Designing a minibinder against a bacterial dihydrofolate reductase

The target, dihydrofolate reductase from a Bacteroidota bacterium: MGKIILNLAISLDGFMADEAGGVDWLNDFLRPDEDYGMKDFFTQCGTAIMGSKTYEQTLSFNYWYGDMEGVVFTSKELPPLEGRTIHFVDGDPATIVKGLRKKHKDSWLVGGASLIAQFVNNHLLDELIVTVVPRLIGKGIGLCPDINEIQKLRLMENKRFDDGVVQLKYSIDH

The starting design, a minibinder of 76 residues: SVAEDRRRLREALEELLRDLRENPDPDAAYARFVESVKRELGAMPIFTLIVKEIKMLRDGDVAEQAREQLRRVRAN

In silico complex, binder last:
């Protein structure tokens, strides 16, 4: 049964981006010899789930998430990317997730922050993989800034890297 | 701007392909490409994914993946 997985990097003080939405603080961790498990994760996943702003960025660079299918939550009419299977949906995320859970491969909740909050608040997220970089940035877009209740996590894995990065995998029990 | 970032990405990919033809060590060419992206384009999540995919995600050689990304940048 396919899982819905959030996988992202944060600063030690809990931000996924600076106030402008930028990630300059991650620059030292773009390494030619270490992918922090991204290759395996892309193999694990069959669907990328995103909001309209995230999709519009992929359009701007004609980028796509490997061989994954797409689910884009939007009320806008947005152009497809050639050669990709992308579903544009404007409805209850719970209904869409029900179908995704029937798939063999997992689904990656890419972002943005508003969609992440919707998935967390509706108990649709199964796993959270957080790559914590050794930086304090003080301000920015926090991880899960608009959650409506405390949610319990269970630690499944942790991994330390030689550069001070720590990767944590949690399950979310509901 | 988005247009300027696309041009810089195209140029970085073209340089990587030139470097791969001339360099007997593809890992060194890729490492130089990574540094070029960091210097010229800054860190954006989408550039991080593009850079990683060139080496890691399709199990193809770096040159083949770089040509694919260049086709995508040029088609846009």
């Amino acid at each position: 049964m396919g899982k819905i997985i959030l996988n992202l990097a944060i600063s030690l003080d809990g931000f996924m981006a600076d106030e402008a939405g930028g990630v300059d603080w991650l620059n030292d961790f773009l390494r030619p010899d270490e992918d922090y498990g991204m290759k395996d994760f892309f193999t694990q996943c069959g669907t990328a789930i995103m909001g309209s702003k995230t999709y519009e960025q992929t359009l701007s660079f004609n980028y796509w998430y490997g061989d994954m299918e797409g689910v884009v939550f939007t009320s806008k009419e947005l152009p497809p990317l050639e050669g990709r299977t992308i579903h544009f949906v404007d409805g209850d995320p719970a209904t869409i997730v029900k179908g995704l859970r029937k798939k063999h491969k997992d689904s990656w909740l890419v972002g943005g922050a508003s969609l992440i909050a919707q998935f967390v608040n509706n108990h649709l997220l199964d796993e959270l993989i957080v790559t914590v970089v050794p930086r304090l940035i003080g301000k920015g877009i926090g991880l899960c800034p608009d959650i409506n209740e405390i949610q319990k996590l269970r630690l499944m894995e942790n991994k330390r890297f030689d550069d001070g990065v720590v990767q944590l995998k949690y399950s979310i029990d509901h | 701007s988005v247009a300027e970032d696309r041009r810089r990405l195209r140029e970085a990919l073209e340089e990587l392909l030139r470097d791969l033809r001339e360099n007997p060590d593809p890992d060194a060419a890729y490492a130089r490409f990574v540094e070029s992206v960091k210097r010229e384009l800054g860190a954006m999540p989408i550039f991080t994914l593009i850079v990683k995919e060139i080496k890691m995600l399709r199990d193809g050689d770096v040159a083949e993946q770089a040509r694919e990304q260049l086709r995508r940048v040029r088609a846009n």

All structures and effects on binding described here came from prediction, and none was measured.

The site on the target included a stretch containing L30, P32 and D35, helical residues M38, K39 and F42, and an aromatic-rich region around F61, Y63, Y65 and W108. The binder laid its third helix across this surface, with I46, F47, L49 and I50 against the aromatic rings. Its first helix met target S60 and F61, its second covered L30 and P32, and its C-terminal end reached L59, S60 and N62. Each mutant was made from, and compared with, the working design, meaning the best one up to that point. Substitutions always refer to the binder.

1. R72E reversed a charge in the fourth helix, where the arginine had packed against target N62 and lain near the positive R84. The mutant ranked far worse and was dropped. No reliable binding pose emerged. A glutamate might have seemed a good partner for R84, so simple charge pairing did not explain the result; the long arginine side chain may have mattered more for its packing.

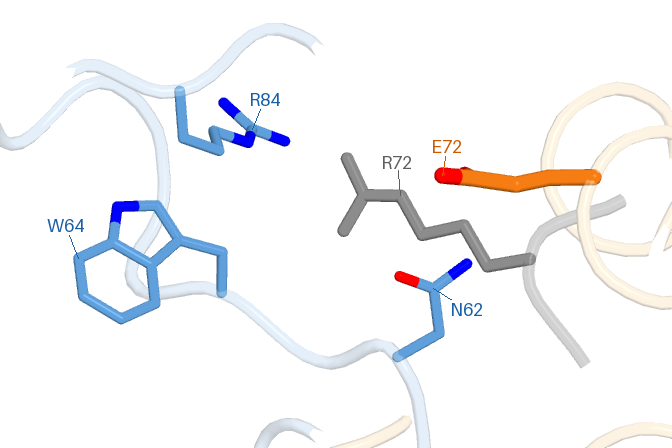
R72E, overlaid on the working design's pose near target N62, W64 and R84, with the old side chain gray, the new one orange and target residues blue. These views use one predicted model apiece and draw its polar contacts as dashes; some don't hold up in repeat predictions, and the text doesn't count them.

2. A43V/E53K/M56K altered the third helix and the loop before it. A43 had rested on target V23 and D24, E53 had only grazed Y63 and W64, and M56 had lain against K39. The combination was expected to reduce affinity greatly and was discarded. The complex could not be modelled with confidence. A lysine facing target K39 could have been repelled, or valine could have crowded the loop, but no substitution could be singled out.

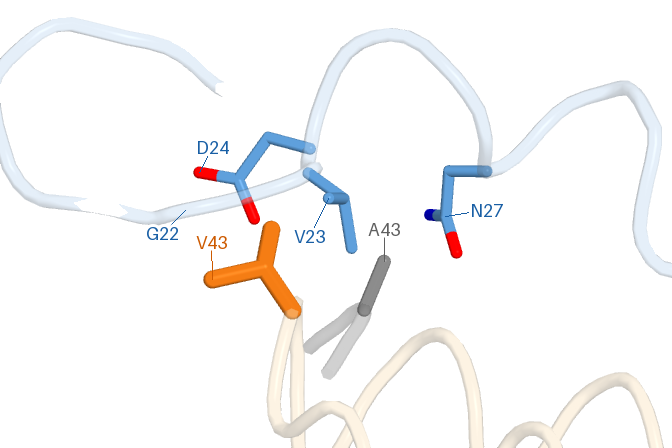
A43V, superimposed on the working design's pose, with target G22, V23, D24 and N27.

3. K52G removed a third-helix side chain that had packed against target D35 and M38. This mutant ranked worse, leaving the starting design in place. Its pose was too uncertain to read contacts from. Glycine offers no side chain for packing and tends to destabilize a helix, and either effect could have contributed.

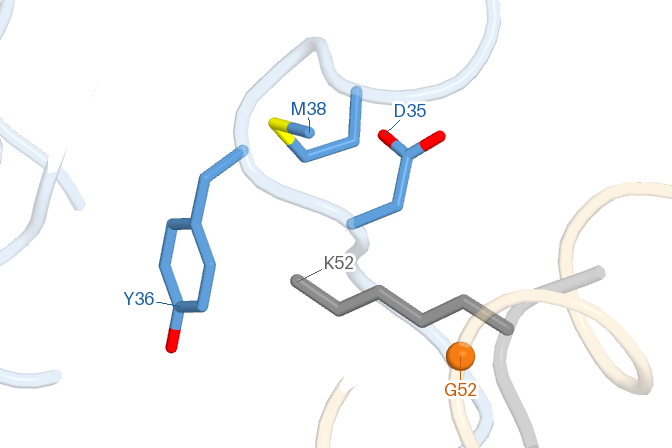
K52G with target D35, Y36 and M38.

4. L57F put an aromatic ring at the end of the third helix, where leucine had made no consistent contact with the target. The substitution was expected to enhance affinity greatly, and the mutant became the working design. The phenylalanine made no consistent contact either, but the binder's loop shifted. A43 gained packing on target L26 and a backbone hydrogen bond to N27, and M44 replaced A43 and P45 against target V23, while binder K38 left N27. The benefit may have been indirect, through the way the helix sat, since local contacts did not account for it.

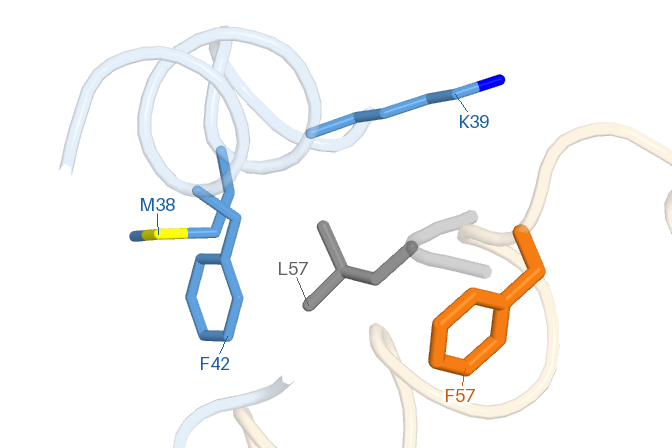
L57F with target M38, K39 and F42.

5. L49M/E53G changed two residues a turn apart in the third helix. L49 had sat among target F42, Y63, Y65 and W108, while E53 had brushed Y63, W64 and G66. The pair ranked far worse and was not kept. Methionine retained the aromatic partners except Y65, glycine made no lasting contact, and the loop lost the contacts it had gained with L57F. A poorer fit at 49 or a helix loosened by glycine could have been responsible.

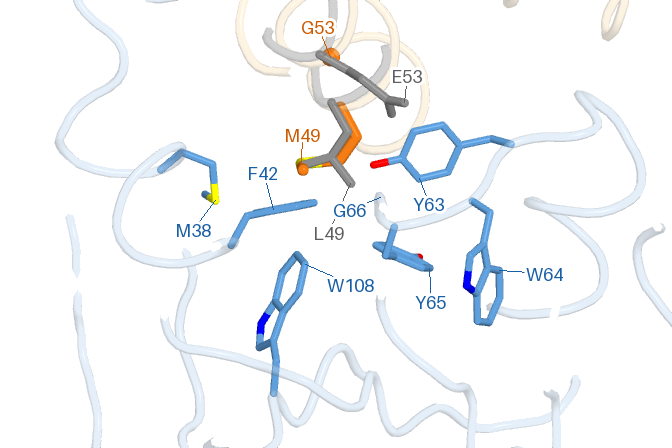
L49M/E53G with target M38, F42, Y63, W64, Y65, G66 and W108.

6. V2P/I46T combined a substitution near the N-terminus with one early in the third helix. V2 had lightly touched target S60 and F61, and I46 had packed on Q57, F61 and Y63. A large reduction in affinity was expected, so the working design stood. Proline had no stable contact, threonine kept the two rings but lost Q57, and binder M44 came off V23. A smaller, more polar residue plausibly suited this aromatic patch less well, although the proline's share was unknown.

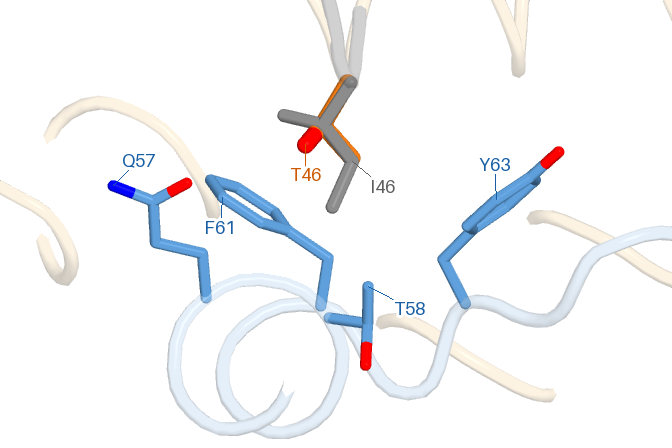
I46T with target Q57, T58, F61 and Y63.

7. K52Y/M56F introduced two rings into the third helix. K52 had packed on target D35 and M38 and hydrogen-bonded to the D35 backbone. M56 had touched M38, K39 and F42, with a backbone hydrogen bond to K39. The mutant ranked better and was carried forward. Tyrosine kept the packing on D35 and M38 without the hydrogen bond, while F56 lay along target P32, D33, E34 and D35. Binder F57 now reached M38 and K39, and I46 added T58, although M44 lost V23 and R72 stopped packing on N62. The helix seemed to cover the site more fully, a gain that could be credited only to the pair.

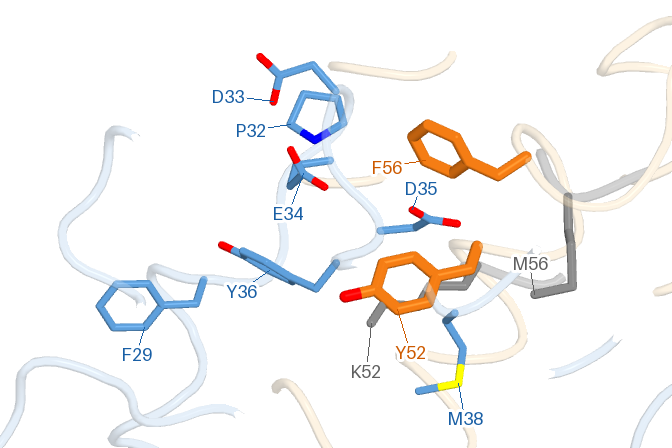
K52Y/M56F with target F29, P32, D33, E34, D35, Y36 and M38.

8. D27E lengthened an acidic side chain in the second helix that had no regular partner on the target. Affinity was expected to stay about the same, and the substitution was not adopted here. Glutamate also stayed clear of the target, as suited a conservative exchange away from the interface.

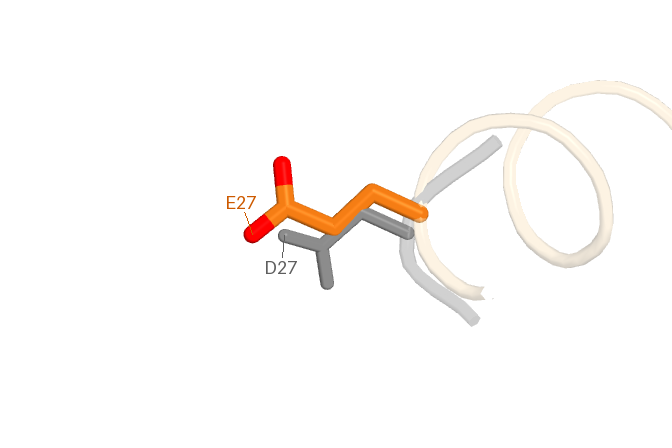
D27E, with no target residue near enough to be drawn.

9. V2T placed a hydroxyl group on the first-helix residue that had skimmed target S60 and F61. The ranking was essentially unchanged, and valine was retained. Threonine packed on F61, but it is nearly the same shape as valine, and this peripheral contact apparently counted for little.

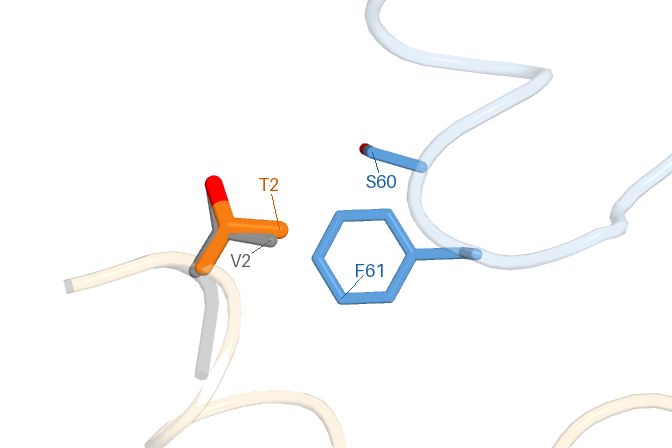
V2T with target S60 and F61.

10. A43D added a charge to the loop, where alanine had packed on target L26, N27 and L30 and made a backbone hydrogen bond to N27. The mutant was expected to reduce affinity and was set aside. Aspartate lay against target G22 instead and hydrogen-bonded to the backbone of V23 and D24, close to the negative side chain of D24. Binder M44 picked up Q57 and F61. The new contacts probably failed to repay the loss of alanine's snug seat and the approach of like charges.

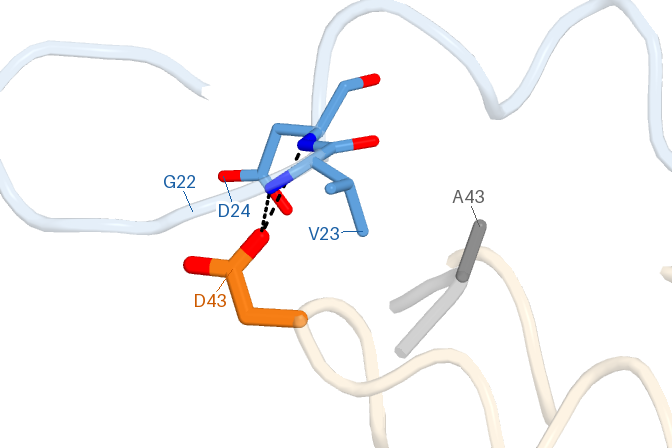
A43D with target G22, V23 and D24, the earlier binder overlaid on the mutant's pose.

11. L49M was now tried alone, replacing a leucine that touched target M38, F42, Y63 and Y65. It ranked about level with the working design, which kept its leucine. Methionine exchanged Y65 for W108 and held the other partners, so the pocket seemed to accept either hydrophobic side chain. This pointed toward E53G as the trouble in mutant 5, though the binder had changed in between.

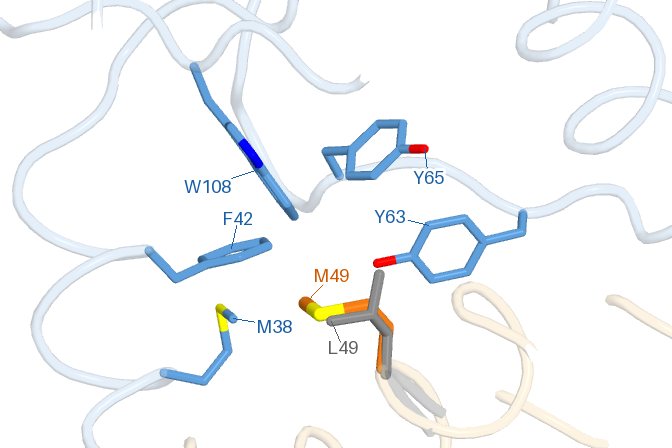
L49M with target M38, F42, Y63, Y65 and W108.

12. K38M/I50L/R72Y spanned three helices. Binder K38 had packed on target L30 and I50 on Y63, while R72, still near R84, had made a backbone hydrogen bond to N62. The mutant ranked far worse and went no further. With no dependable pose, contacts could not explain why. As in mutant 1, R72 had been replaced, but either of the other substitutions might also have done the damage.

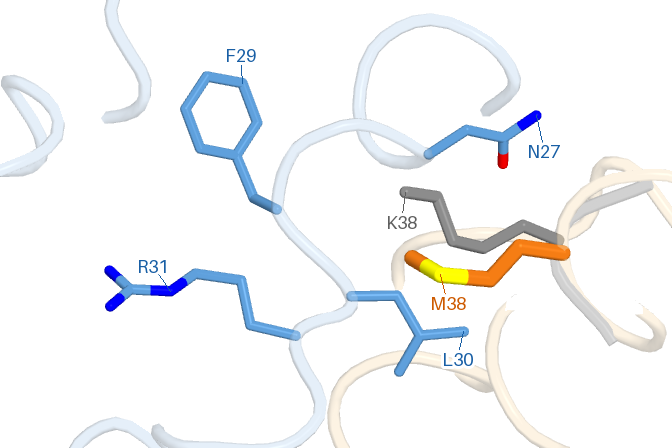
K38M, overlaid on the working design's pose, with target N27, F29, L30 and R31.

13. D27E/M44R/Q69F changed residues at or beyond the rim of the interface. Binder D27 and Q69 had lacked steady contacts, and M44 had only just reached target V23 and Q57. Together the substitutions were expected to enhance affinity, and all three entered the working design. R44 packed on V23, and F69 brought the fourth helix onto target Y63, while E27 remained out of contact. Binder R72 regained its packing on N62, and F56 lost P32. Because D27E alone had been neutral, the benefit probably came from the arginine's reach, the new aromatic contact, or both.

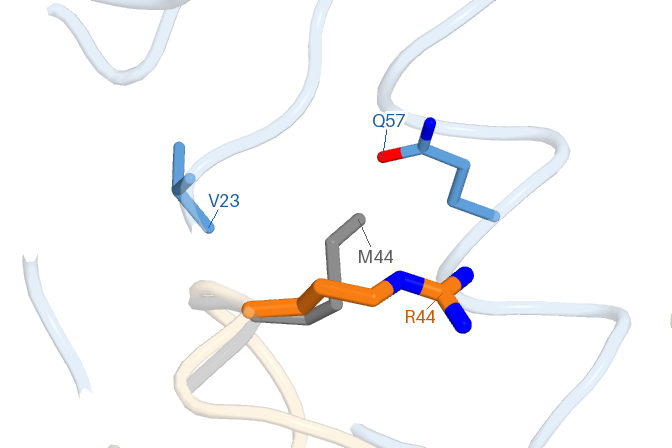
M44R with target V23 and Q57.

14. V2L/K55R/F57R altered the N-terminus and the end of the third helix. V2 had packed on target S60, K55 had hydrogen-bonded to the P32 backbone, and F57 had covered M38, K39 and F42. This combination ranked worse and was rejected. Leucine added F61, but R55 merely grazed P32 and R57 made no steady contact. Trading a ring for a positive charge near target K39 was a plausible cause, as was losing the hydrogen bond.

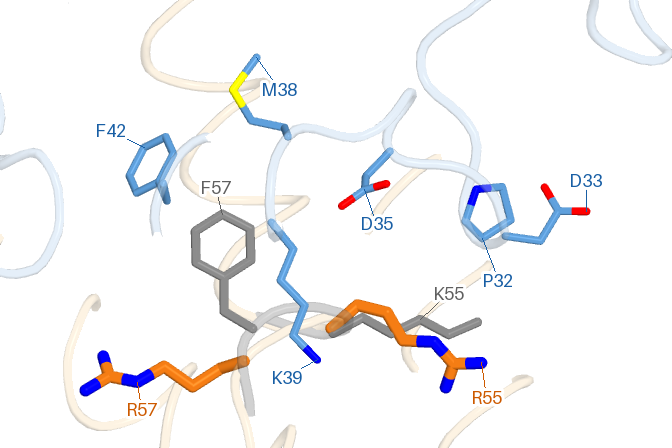
K55R/F57R with target P32, D33, D35, M38, K39 and F42.

15. F56L replaced the ring lying along target D33, E34 and D35 with a smaller aliphatic side chain. No real change in affinity was expected, and phenylalanine stayed. Leucine kept those partners and added P32, while binder L49 lost W108 and K55 lost its hydrogen bond to P32. Position 56 apparently did not require an aromatic ring.

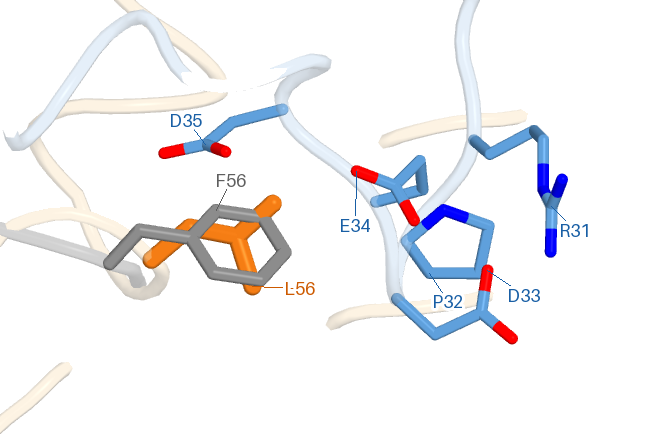
F56L with target R31, P32, D33, E34 and D35.

The best design overall was mutant 13, which carried D27E/M44R/K52Y/M56F/L57F/Q69F. It ranked far better than the start, and its interface was predicted with confidence.

Its sequence: SVAEDRRRLREALEELLRDLRENPDPEAAYARFVESVKRELGARPIFTLIVYEIKFFRDGDVAEQAREFLRRVRAN

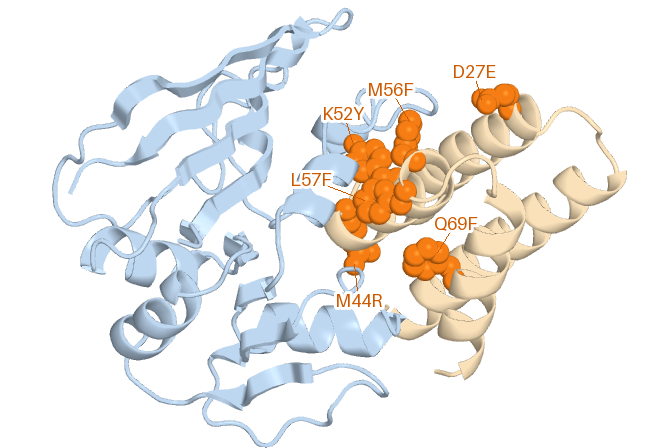
The whole final complex, with the target pale blue, the binder pale orange and the side chains that differ from the start as orange spheres.

The predictions favored a binder whose third helix presented a broad hydrophobic face. Binder I46, F47 and I50 covered the region of target F61 and Y63, and leucine or methionine at 49 filled the pocket by F42 and Y63. Phenylalanine at 57, the clearest single gain, ended up against target M38, K39 and F42. Tyrosine at 52 was favored together with phenylalanine at 56, where leucine served about as well. Around this face, the preferred design kept a small alanine at 43 against target L26, N27 and L30, and it paired R44 on V23 with F69 on Y63. Binder positions 2 and 27 tolerated conservative exchanges.

The predictions argued against glycine at 52, aspartate at 43 and glutamate at 72, where arginine remained the best choice seen despite target R84. Evidence from combined substitutions also advised caution with glycine or lysine at 53, whose glutamate hydrogen-bonded to target Y63 in the final model, with threonine at 46, and with positive charges at 56 or 57 near target K39.